# Side-chain replacements in a nanobody against glycine cleavage system H protein

The target is bacterial glycine cleavage system H protein: MKFTKDHEWVEITGNEAFVGITAYAAEALGDVVFVEIPDVGKTLKKGDSFAVVESVKAASDVYAPVSGEVIEANTDLSGAPETINAVPEAGGWIAKIKLSDVSELDALMDRAAYEDYLSTL

The starting nanobody, numbered sequentially along its chain, is: EVQLVESGGGLVQPGGSLTLSCAASGFTFTPDMMAWYRQAPGKKRELVAYIYIDGGTYRMKSVKGRFTISRDNAKNSVYLQMNSLRAEDTAVYYCAAALGVSSPAYWGQGTLVTVSS

The predicted pose of the binder on its target:
């Protein structure tokens, strides 16, 4: 699993990846009440806002950690947005993307680097 | 059939320690994630700690420095070492596991921890 400074995670399988928000981000947001999931077929560039997670306290954009095409979106989040709080780094995934530039993964943090980053916050 | 069985709950005084254990059976592969959740009376279930298959961990802010999560992949078991227990730690503690990010989470029946002043 790879991570961004914006608290997104990426789980890679071949040339595809699941994307979601970290447990840290989910805790910081509080009770999630709405998730705007991306359309299947949408082309993303690294850094694009592709989803929104809204809690009772705030709304936060979710940024594409890597470039690719959305090949699946987690429609369960439309009916059960609290899944983000319950299982943020498992069933709480937001989109599955087909990677267009696998070299972009080299810039992402591994879990140890992300935990070090969290310690500075 | 996947089964998660928690043990080690009980009554403990403030400042005390407990170790919770969870044994997972019926998985074909080692779960990517194992976790502890808790639910206090009248509260929503909340994440306490995650541990990933590579040993990476997360703990909620209120337990950081007091609780430690660990796992034994050979036994498909997860442990929660709880130190410096407080009254607000009183809850039913649930073990959870997932094979991967797209898999449904599996839950145990829970073990009660009571911290009495």
């Amino acid at each position: 699993m790879k991570f961004t400074k914006d608290h997104e995670w990426v789980e890679i399988t071949g040339n595809e990846a699941f994307v979601g928000i970290t447990a840290y981000a989910a805790e910081a947001l509080g009770d999630v009440v709405f998730v705007e999931i991306p359309d299947v077929g949408k082309t993303l560039k690294k850094g694009d806002s592709f989803a929104v997670v809204e809690s009772v306290k705030a709304a936060s954009d979710v940024y594409a950690p890597v470039s690719g095409e959305v090949i699946e979106a987690n429609t369960d989040l439309s009916g059960a947005p609290e899944t983000i709080n319950a299982v943020p780094e498992a069933g709480g995934w937001i989109a599955k993307i087909k990677l267009s530039d696998v070299s972009e993964l080299d810039a992402l943090m591994d879990r140890a680097a992300y935990e070090d980053y969290l310690s500075t916050l | 059939e996947v089964q998660l069985v928690e043990s080690g709950g009980g009554l403990v005084q403030p400042g005390g320690s407990l170790t919770l254990s969870c044994a997972a059976s019926g998985f074909t592969f080692t779960p990517d994630m194992m976790a502890w959740y808790r639910q206090a009376p009248g509260k929503k279930r909340e994440l306490v700690a995650y541990i990933y298959i590579d040993g990476g961990t997360y703990r909620m802010k209120s337990v950081k420095g007091r609780f430690t999560i660990s796992r034994d992949n050979a036994k498909n078991s997860v442990y929660l070492q709880m130190n410096s227990l407080r009254a607000e730690d009183t809850a039913v503690y649930y073990c959870a596991a997932a094979l991967g990010v797209s898999s449904p989470a599996y839950w145990g029946q829970g073990t009660l921890v009571t911290v009495s002043s």

All structures and binding outcomes here are computed predictions, not experimental measurements.

## Trial 1: V101R

With V101R in place, the binder is predicted to underperform the starting design, which serves as the first reference. Val101, in CDR3, rests against the target's Trp9, Glu11, Phe18 and Ala90. With arginine, no reliable model of the complex emerges. A long, charged side chain probably suits this largely nonpolar patch poorly, even with Glu11 nearby. Valine stays.

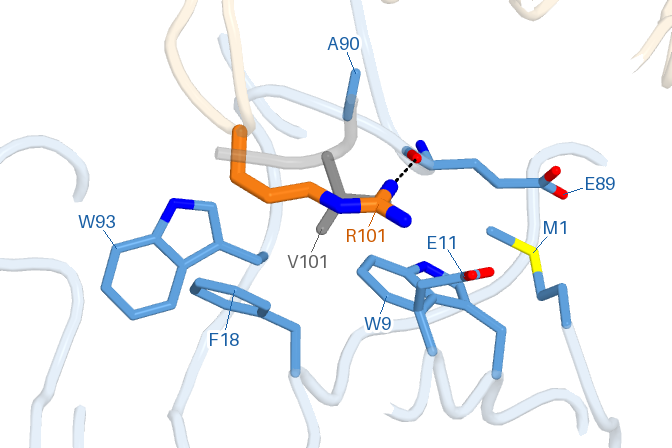
V101R, with the old side chain in gray, the new one in orange, and target residues including Trp9, Glu11, Phe18 and Ala90 in blue. Dashes in these pictures mark polar contacts in a single prediction; only those that persist from model to model count as bonds in the text.

## Trial 2: Y52M

Y52M is expected to weaken the complex with the target. In the reference, Tyr52 of CDR2 lies against the target's Met1 and Arg111. The methionine variant cannot be placed on the target with confidence, so its contacts are unknown. A flexible, nonpolar side chain may be a poor partner for the charged Arg111. The replacement is dropped.

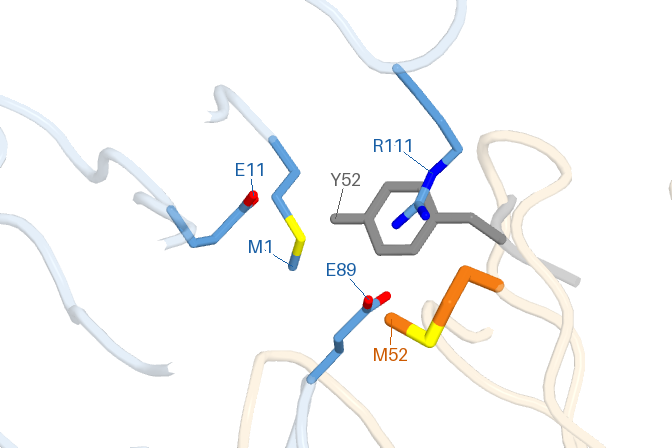
Y52M beside target residues Met1, Glu11, Glu89 and Arg111.

## Trial 3: T57S

T57S is predicted to leave this binder about as able to bind the target as before. Thr57, in CDR2, only grazes the target's Arg111 and Glu115. Serine keeps the hydroxyl, sheds a methyl group and brushes Glu115 alone. So peripheral a change fits the neutral outcome, and the reference is unchanged.

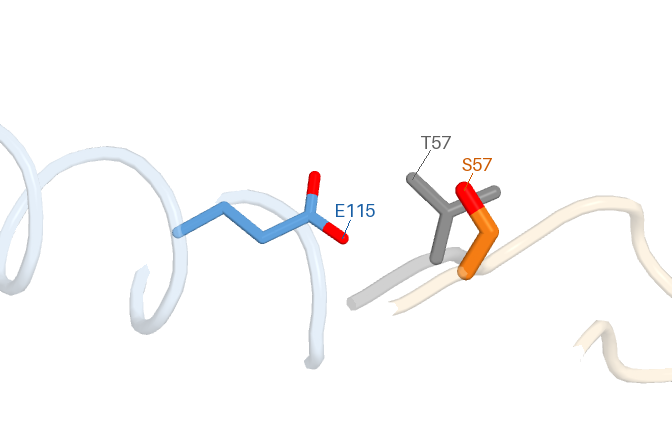
T57S with target residue Glu115.

## Trial 4: Y58H

With Y58H in place, the modelled binder engages the target less well than the reference does. Tyr58, in CDR2, lies along a target helix, covering Ala23 and Tyr24 and hydrogen bonding to Glu27. Histidine yields no dependable binding arrangement. Although aromatic and polar, it is shorter than tyrosine and may be unable to serve all these partners at once. Tyr58 is retained.

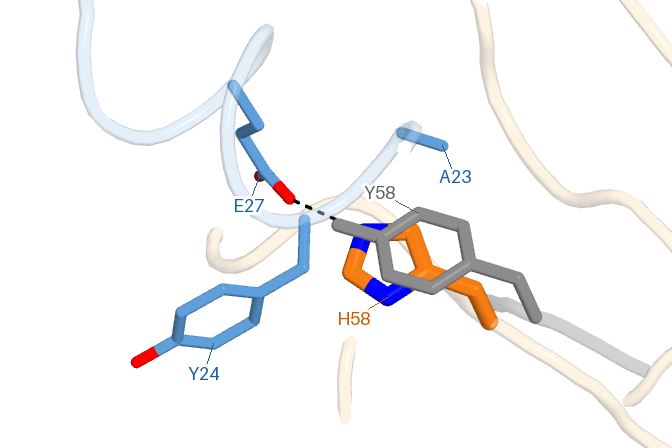
Y58H near Ala23, Tyr24 and Glu27 of the target.

## Trial 5: A98I

Carrying A98I, the binder is predicted to outperform the reference. Ala98, in CDR3, has no consistent contact with the target, whereas isoleucine reaches Ala90 in a target loop. The binder's Val101 also gains contact with the target's Trp93. The larger, branched side chain plausibly fills vacant space and helps settle CDR3. The A98I variant becomes the reference.

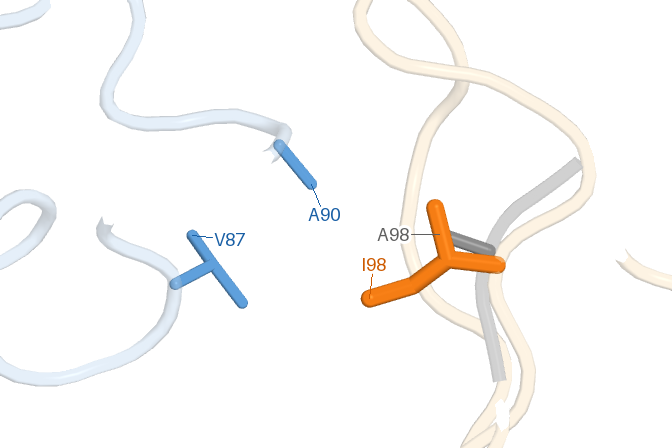
A98I with target residues Val87 and Ala90.

## Trial 6: Y52D

Y52D is expected to leave the strength of the complex essentially unchanged. In this reference, Tyr52 touches the target's Met1 and Arg111 and hydrogen bonds to its Glu89. Aspartate gives up Met1 and Glu89 but stays against Arg111, forming a salt bridge with it. The charge pair seems to compensate for the lost contacts, suggesting that a ring is not essential in this background. The reference keeps tyrosine.

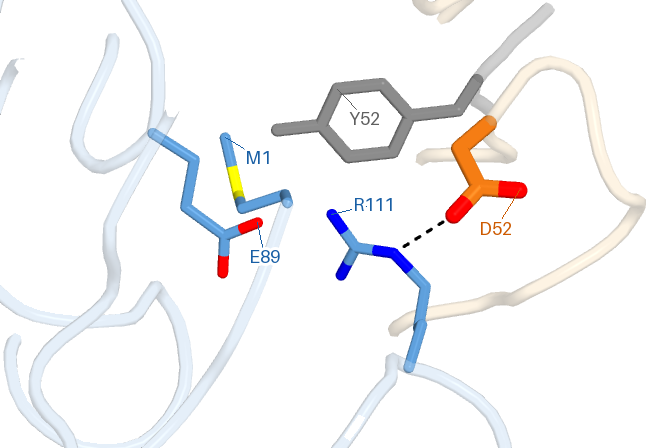
Y52D among the target's Met1, Glu89 and Arg111.

## Trial 7: T57S

T57S, now made alongside Ile98, is predicted to leave the binder better able to bind the target. Locally, little differs from trial 3: threonine skims the target's Arg111 and Glu115, and serine only Glu115. This time, however, the binder's framework residue Met60 comes to rest on the target's Glu27.

Serine's own contacts do not explain the gain, which may reflect a small shift in how the binder sits. A replacement can evidently fare differently as its background changes. Ser57 joins Ile98 in the reference.

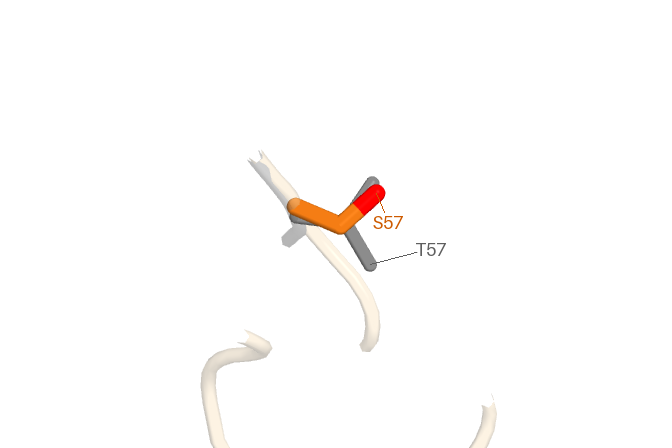
T57S, with no target residue near enough to be drawn.

## Trial 8: Y50F

With Y50F in place, predicted engagement of the target is far better than with the reference. Tyr50, in CDR2, sits against the target's Ala23 and Glu89 and hydrogen bonds to the latter. Phenylalanine keeps both packing contacts but lacks the hydroxyl needed for the bond.

The surrounding interface rearranges. The binder's Met33 now meets Glu89, and its Leu47 meets the target's Pro88. A backbone hydrogen bond with the target's Gly91 passes from Val101 to Ser102, while the binder's Tyr37 and Ile98 lose their packing against Ala86 and Ala90, respectively.

A hydroxyl at an interface must shed water and satisfy strict geometry, so its hydrogen bond is not always a net benefit. Removing this one may let the binder fit the target loop more comfortably. Y50F is carried forward.

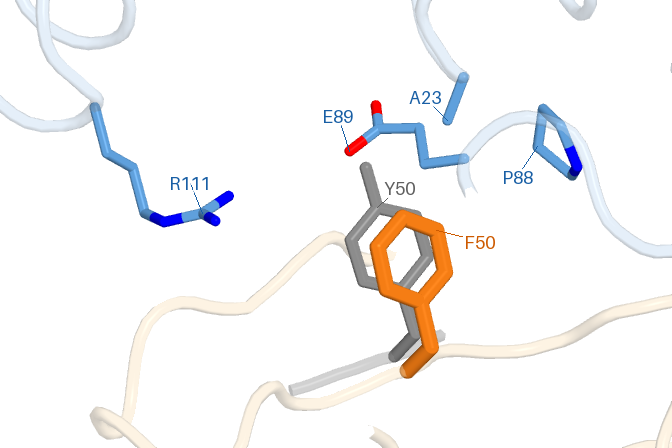
Y50F with target residues Ala23, Pro88, Glu89 and Arg111.

## Trial 9: Y52M

With Y52M made on the new reference, the binder is predicted to underperform by a wide margin. Tyr52 contacts the target's Met1, Glu89 and Arg111, with a hydrogen bond to Glu89, whereas methionine hardly reaches Arg111. The salt bridge from the binder's Asp54 to Arg111 also disappears, as do Ser102's bond to Gly91 and Pro104's contact with the target's Val87. Ile98 regains the target's Ala90, but this apparently cannot offset the broken polar network. Tyrosine stays.

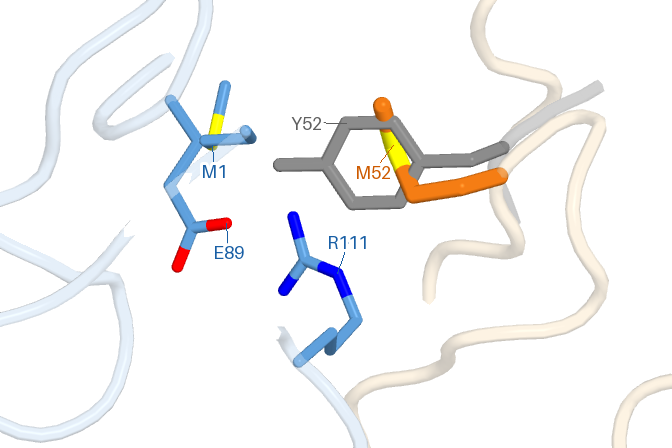
Y52M beside the target's Met1, Glu89 and Arg111.

## Trial 10: Y52L

Y52L is expected to weaken the complex greatly. Leucine still leans on the target's Arg111 but loses Met1 and Glu89. Elsewhere in the binder, Asp54 loses its salt bridge, Tyr58 leaves the target's Tyr24 and Met60 leaves Glu27, although Ser102 picks up the target's Phe18.

Leucine and methionine both fare poorly, while aspartate was tolerated on an earlier reference. Position 52 therefore seems to need a polar interaction with Glu89 or Arg111 as well as packing. The reference stands.

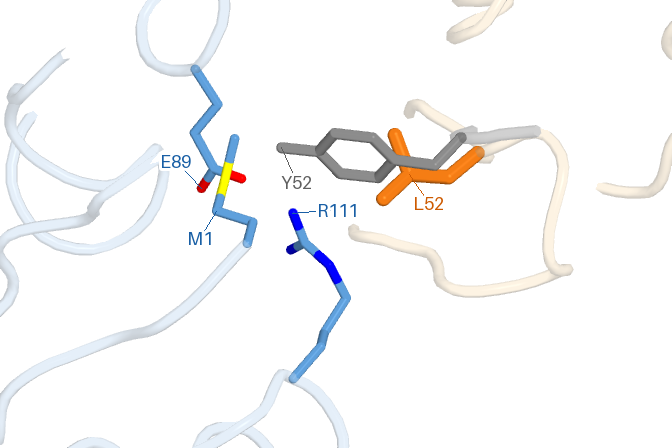
Y52L with target residues Met1, Glu89 and Arg111.

## Trial 11: Y58V

Y58V is predicted to leave the binder far less able to bind the target. Tyrosine's packing against the target's Ala23 and Tyr24 and its hydrogen bond to Glu27 give way to glancing contacts with Ala23 and Arg111. The binder's Tyr52, Ile98 and Ser102 gain contacts, but Met33 parts from the target's Glu89, and both the Asp54 salt bridge and the Ser102 backbone bond are lost. Valine is probably too short to lie along the helix, and it is not kept.

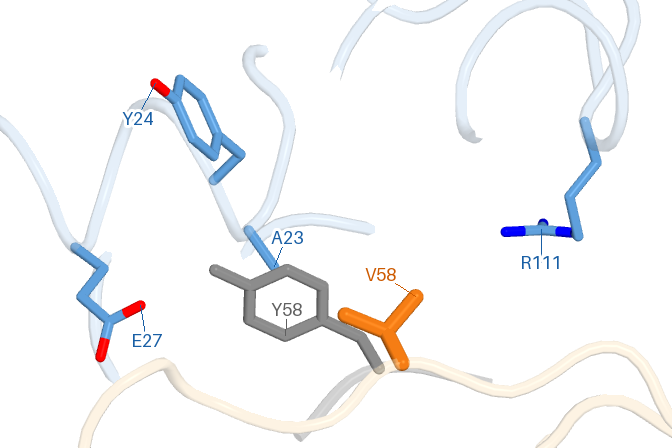
Y58V near the target's Ala23, Tyr24, Glu27 and Arg111.

## Trial 12: M33R

With M33R in place, the modelled binder engages the target about as well as the reference does. Met33, in CDR1, rests on the target's Glu89. Arginine only skims the loop from Val87 to Ala90 and forms no salt bridge, despite its complementary charge. CDR3 trades contacts, gaining packing against the target's Ala90 and Phe18 while losing Val87, and the bond to Gly91 returns to Val101. These changes appear to cancel, and methionine remains.

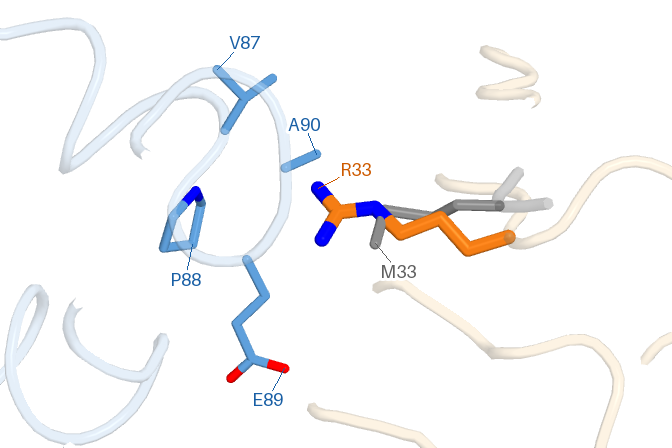
M33R along target residues Val87, Pro88, Glu89 and Ala90.

## Trial 13: V101F

Carrying V101F, the binder is predicted roughly to match the reference. Like valine, phenylalanine contacts the target's Trp9, Glu11, Phe18 and Ala90 and makes a backbone hydrogen bond to Trp93. It loses packing against Trp93, while the binder's Met33 gains Ala90. Taken with V101R, this suggests that the patch accepts extra bulk if it is nonpolar, but does not reward it. Val101 is retained.

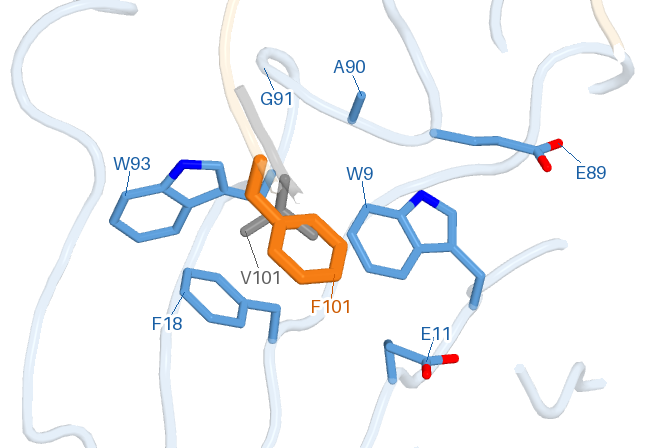
V101F with target residues including Trp9, Glu11, Phe18, Ala90 and Trp93.

## Trial 14: M33E

M33E is expected to weaken the complex. Where methionine lies against the target's Glu89, glutamate makes only faint contact with Glu89 and Ala90. The binder's Tyr37, Ile98 and Ser102 gain packing, but Ser102 loses its backbone bond to Gly91 and Pro104 leaves Val87. Arginine also gave up these contacts without a penalty, so repulsion between the new glutamate and Glu89 is a likely cause. The replacement is set aside.

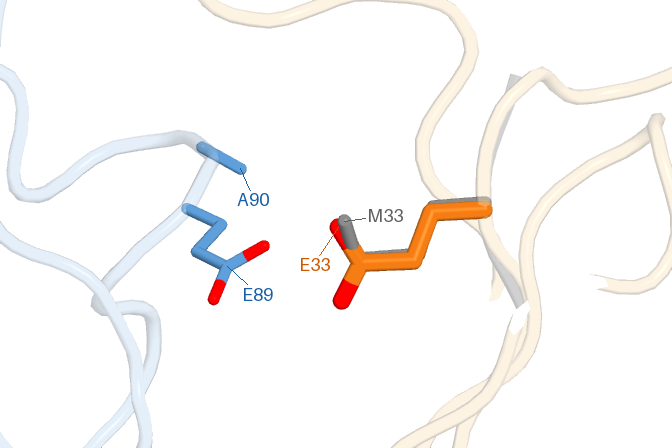
M33E beside Glu89 and Ala90 of the target.

## Trial 15: Y58I

Y58I is predicted to leave the binder much less able to bind the target. Tyr58 spans the target's Ala23, Tyr24 and Glu27, but the isoleucine variant gives no trustworthy structure to compare with it. Like valine, isoleucine branches close to the backbone and has neither ring nor hydroxyl, so it may fall short for similar reasons. The reference is unchanged.

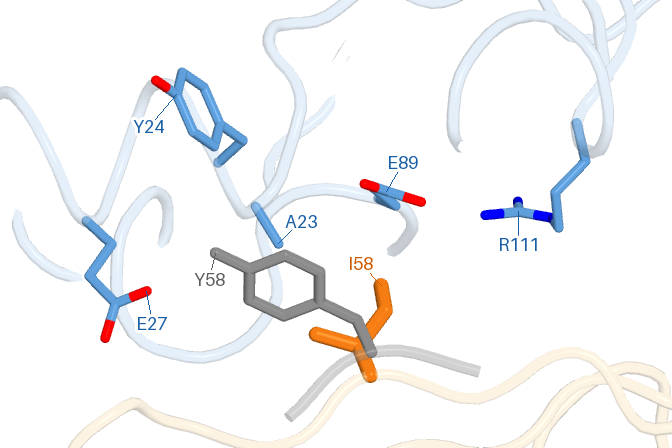
Y58I with target residues Ala23, Tyr24, Glu27, Glu89 and Arg111.

## Trial 16: Y58M

With Y58M in place, computed engagement of the target is far worse than with the reference. Methionine preserves the contacts with the target's Ala23 and Tyr24, but the hydrogen bond to Glu27 is gone. Merely reaching the helix thus seems insufficient. The bond probably matters, although this replacement cannot separate its contribution from that of the flat, rigid ring. Tyr58 stays.

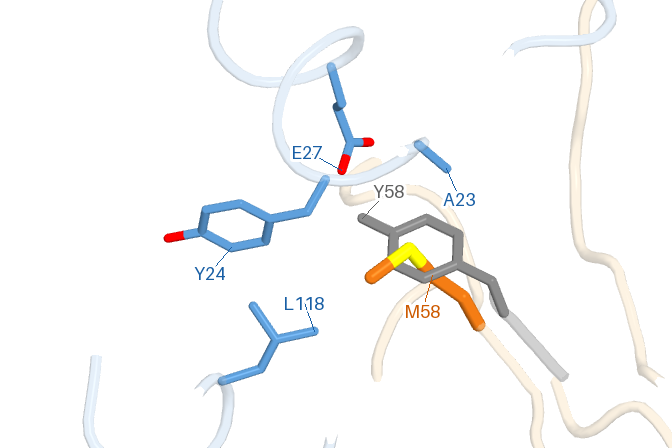
Y58M near the target's Ala23, Tyr24, Glu27 and Leu118.

## What the target wants from a binder

The best design of the series comes from trial 8 and carries Y50F, T57S and A98I. Its interface is modelled with confidence, and it is predicted to bind far better than the starting nanobody.

Its sequence is: EVQLVESGGGLVQPGGSLTLSCAASGFTFTPDMMAWYRQAPGKKRELVAFIYIDGGSYRMKSVKGRFTISRDNAKNSVYLQMNSLRAEDTAVYYCAAILGVSSPAYWGQGTLVTVSS

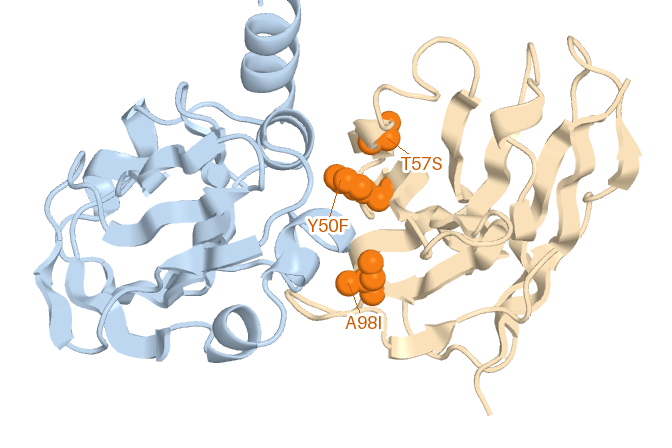
The whole final complex, with the target in pale blue, the binder in pale orange and the side chains that differ from the start as orange spheres.

The predictions put much of the interface on CDR2. At position 50 they favor phenylalanine over tyrosine, against the target's Ala23 and Glu89. At 58 they favor tyrosine, which combines packing along the target helix with a hydrogen bond to Glu27. At 52 they favor a side chain capable of polar contact with Glu89 or Arg111: tyrosine, or possibly aspartate, which was tried only before Ser57 and Phe50 were present. The nearby Asp54 adds a salt bridge to Arg111, though it was never varied.

In CDR3, the predictions favor a nonpolar residue at 101, either valine or phenylalanine, for the target patch around Trp9 and Phe18. Ile98 and CDR2's Ser57 are favored too, with caveats: Ile98 no longer packs against Ala90 in the final design, and Ser57 helped only once Ile98 was present. In CDR1, position 33 accepts methionine or arginine.

The predictions argue against arginine at 101, glutamate at 33 beside the target's Glu89, methionine or leucine at 52, and histidine, valine, isoleucine or methionine in place of Tyr58.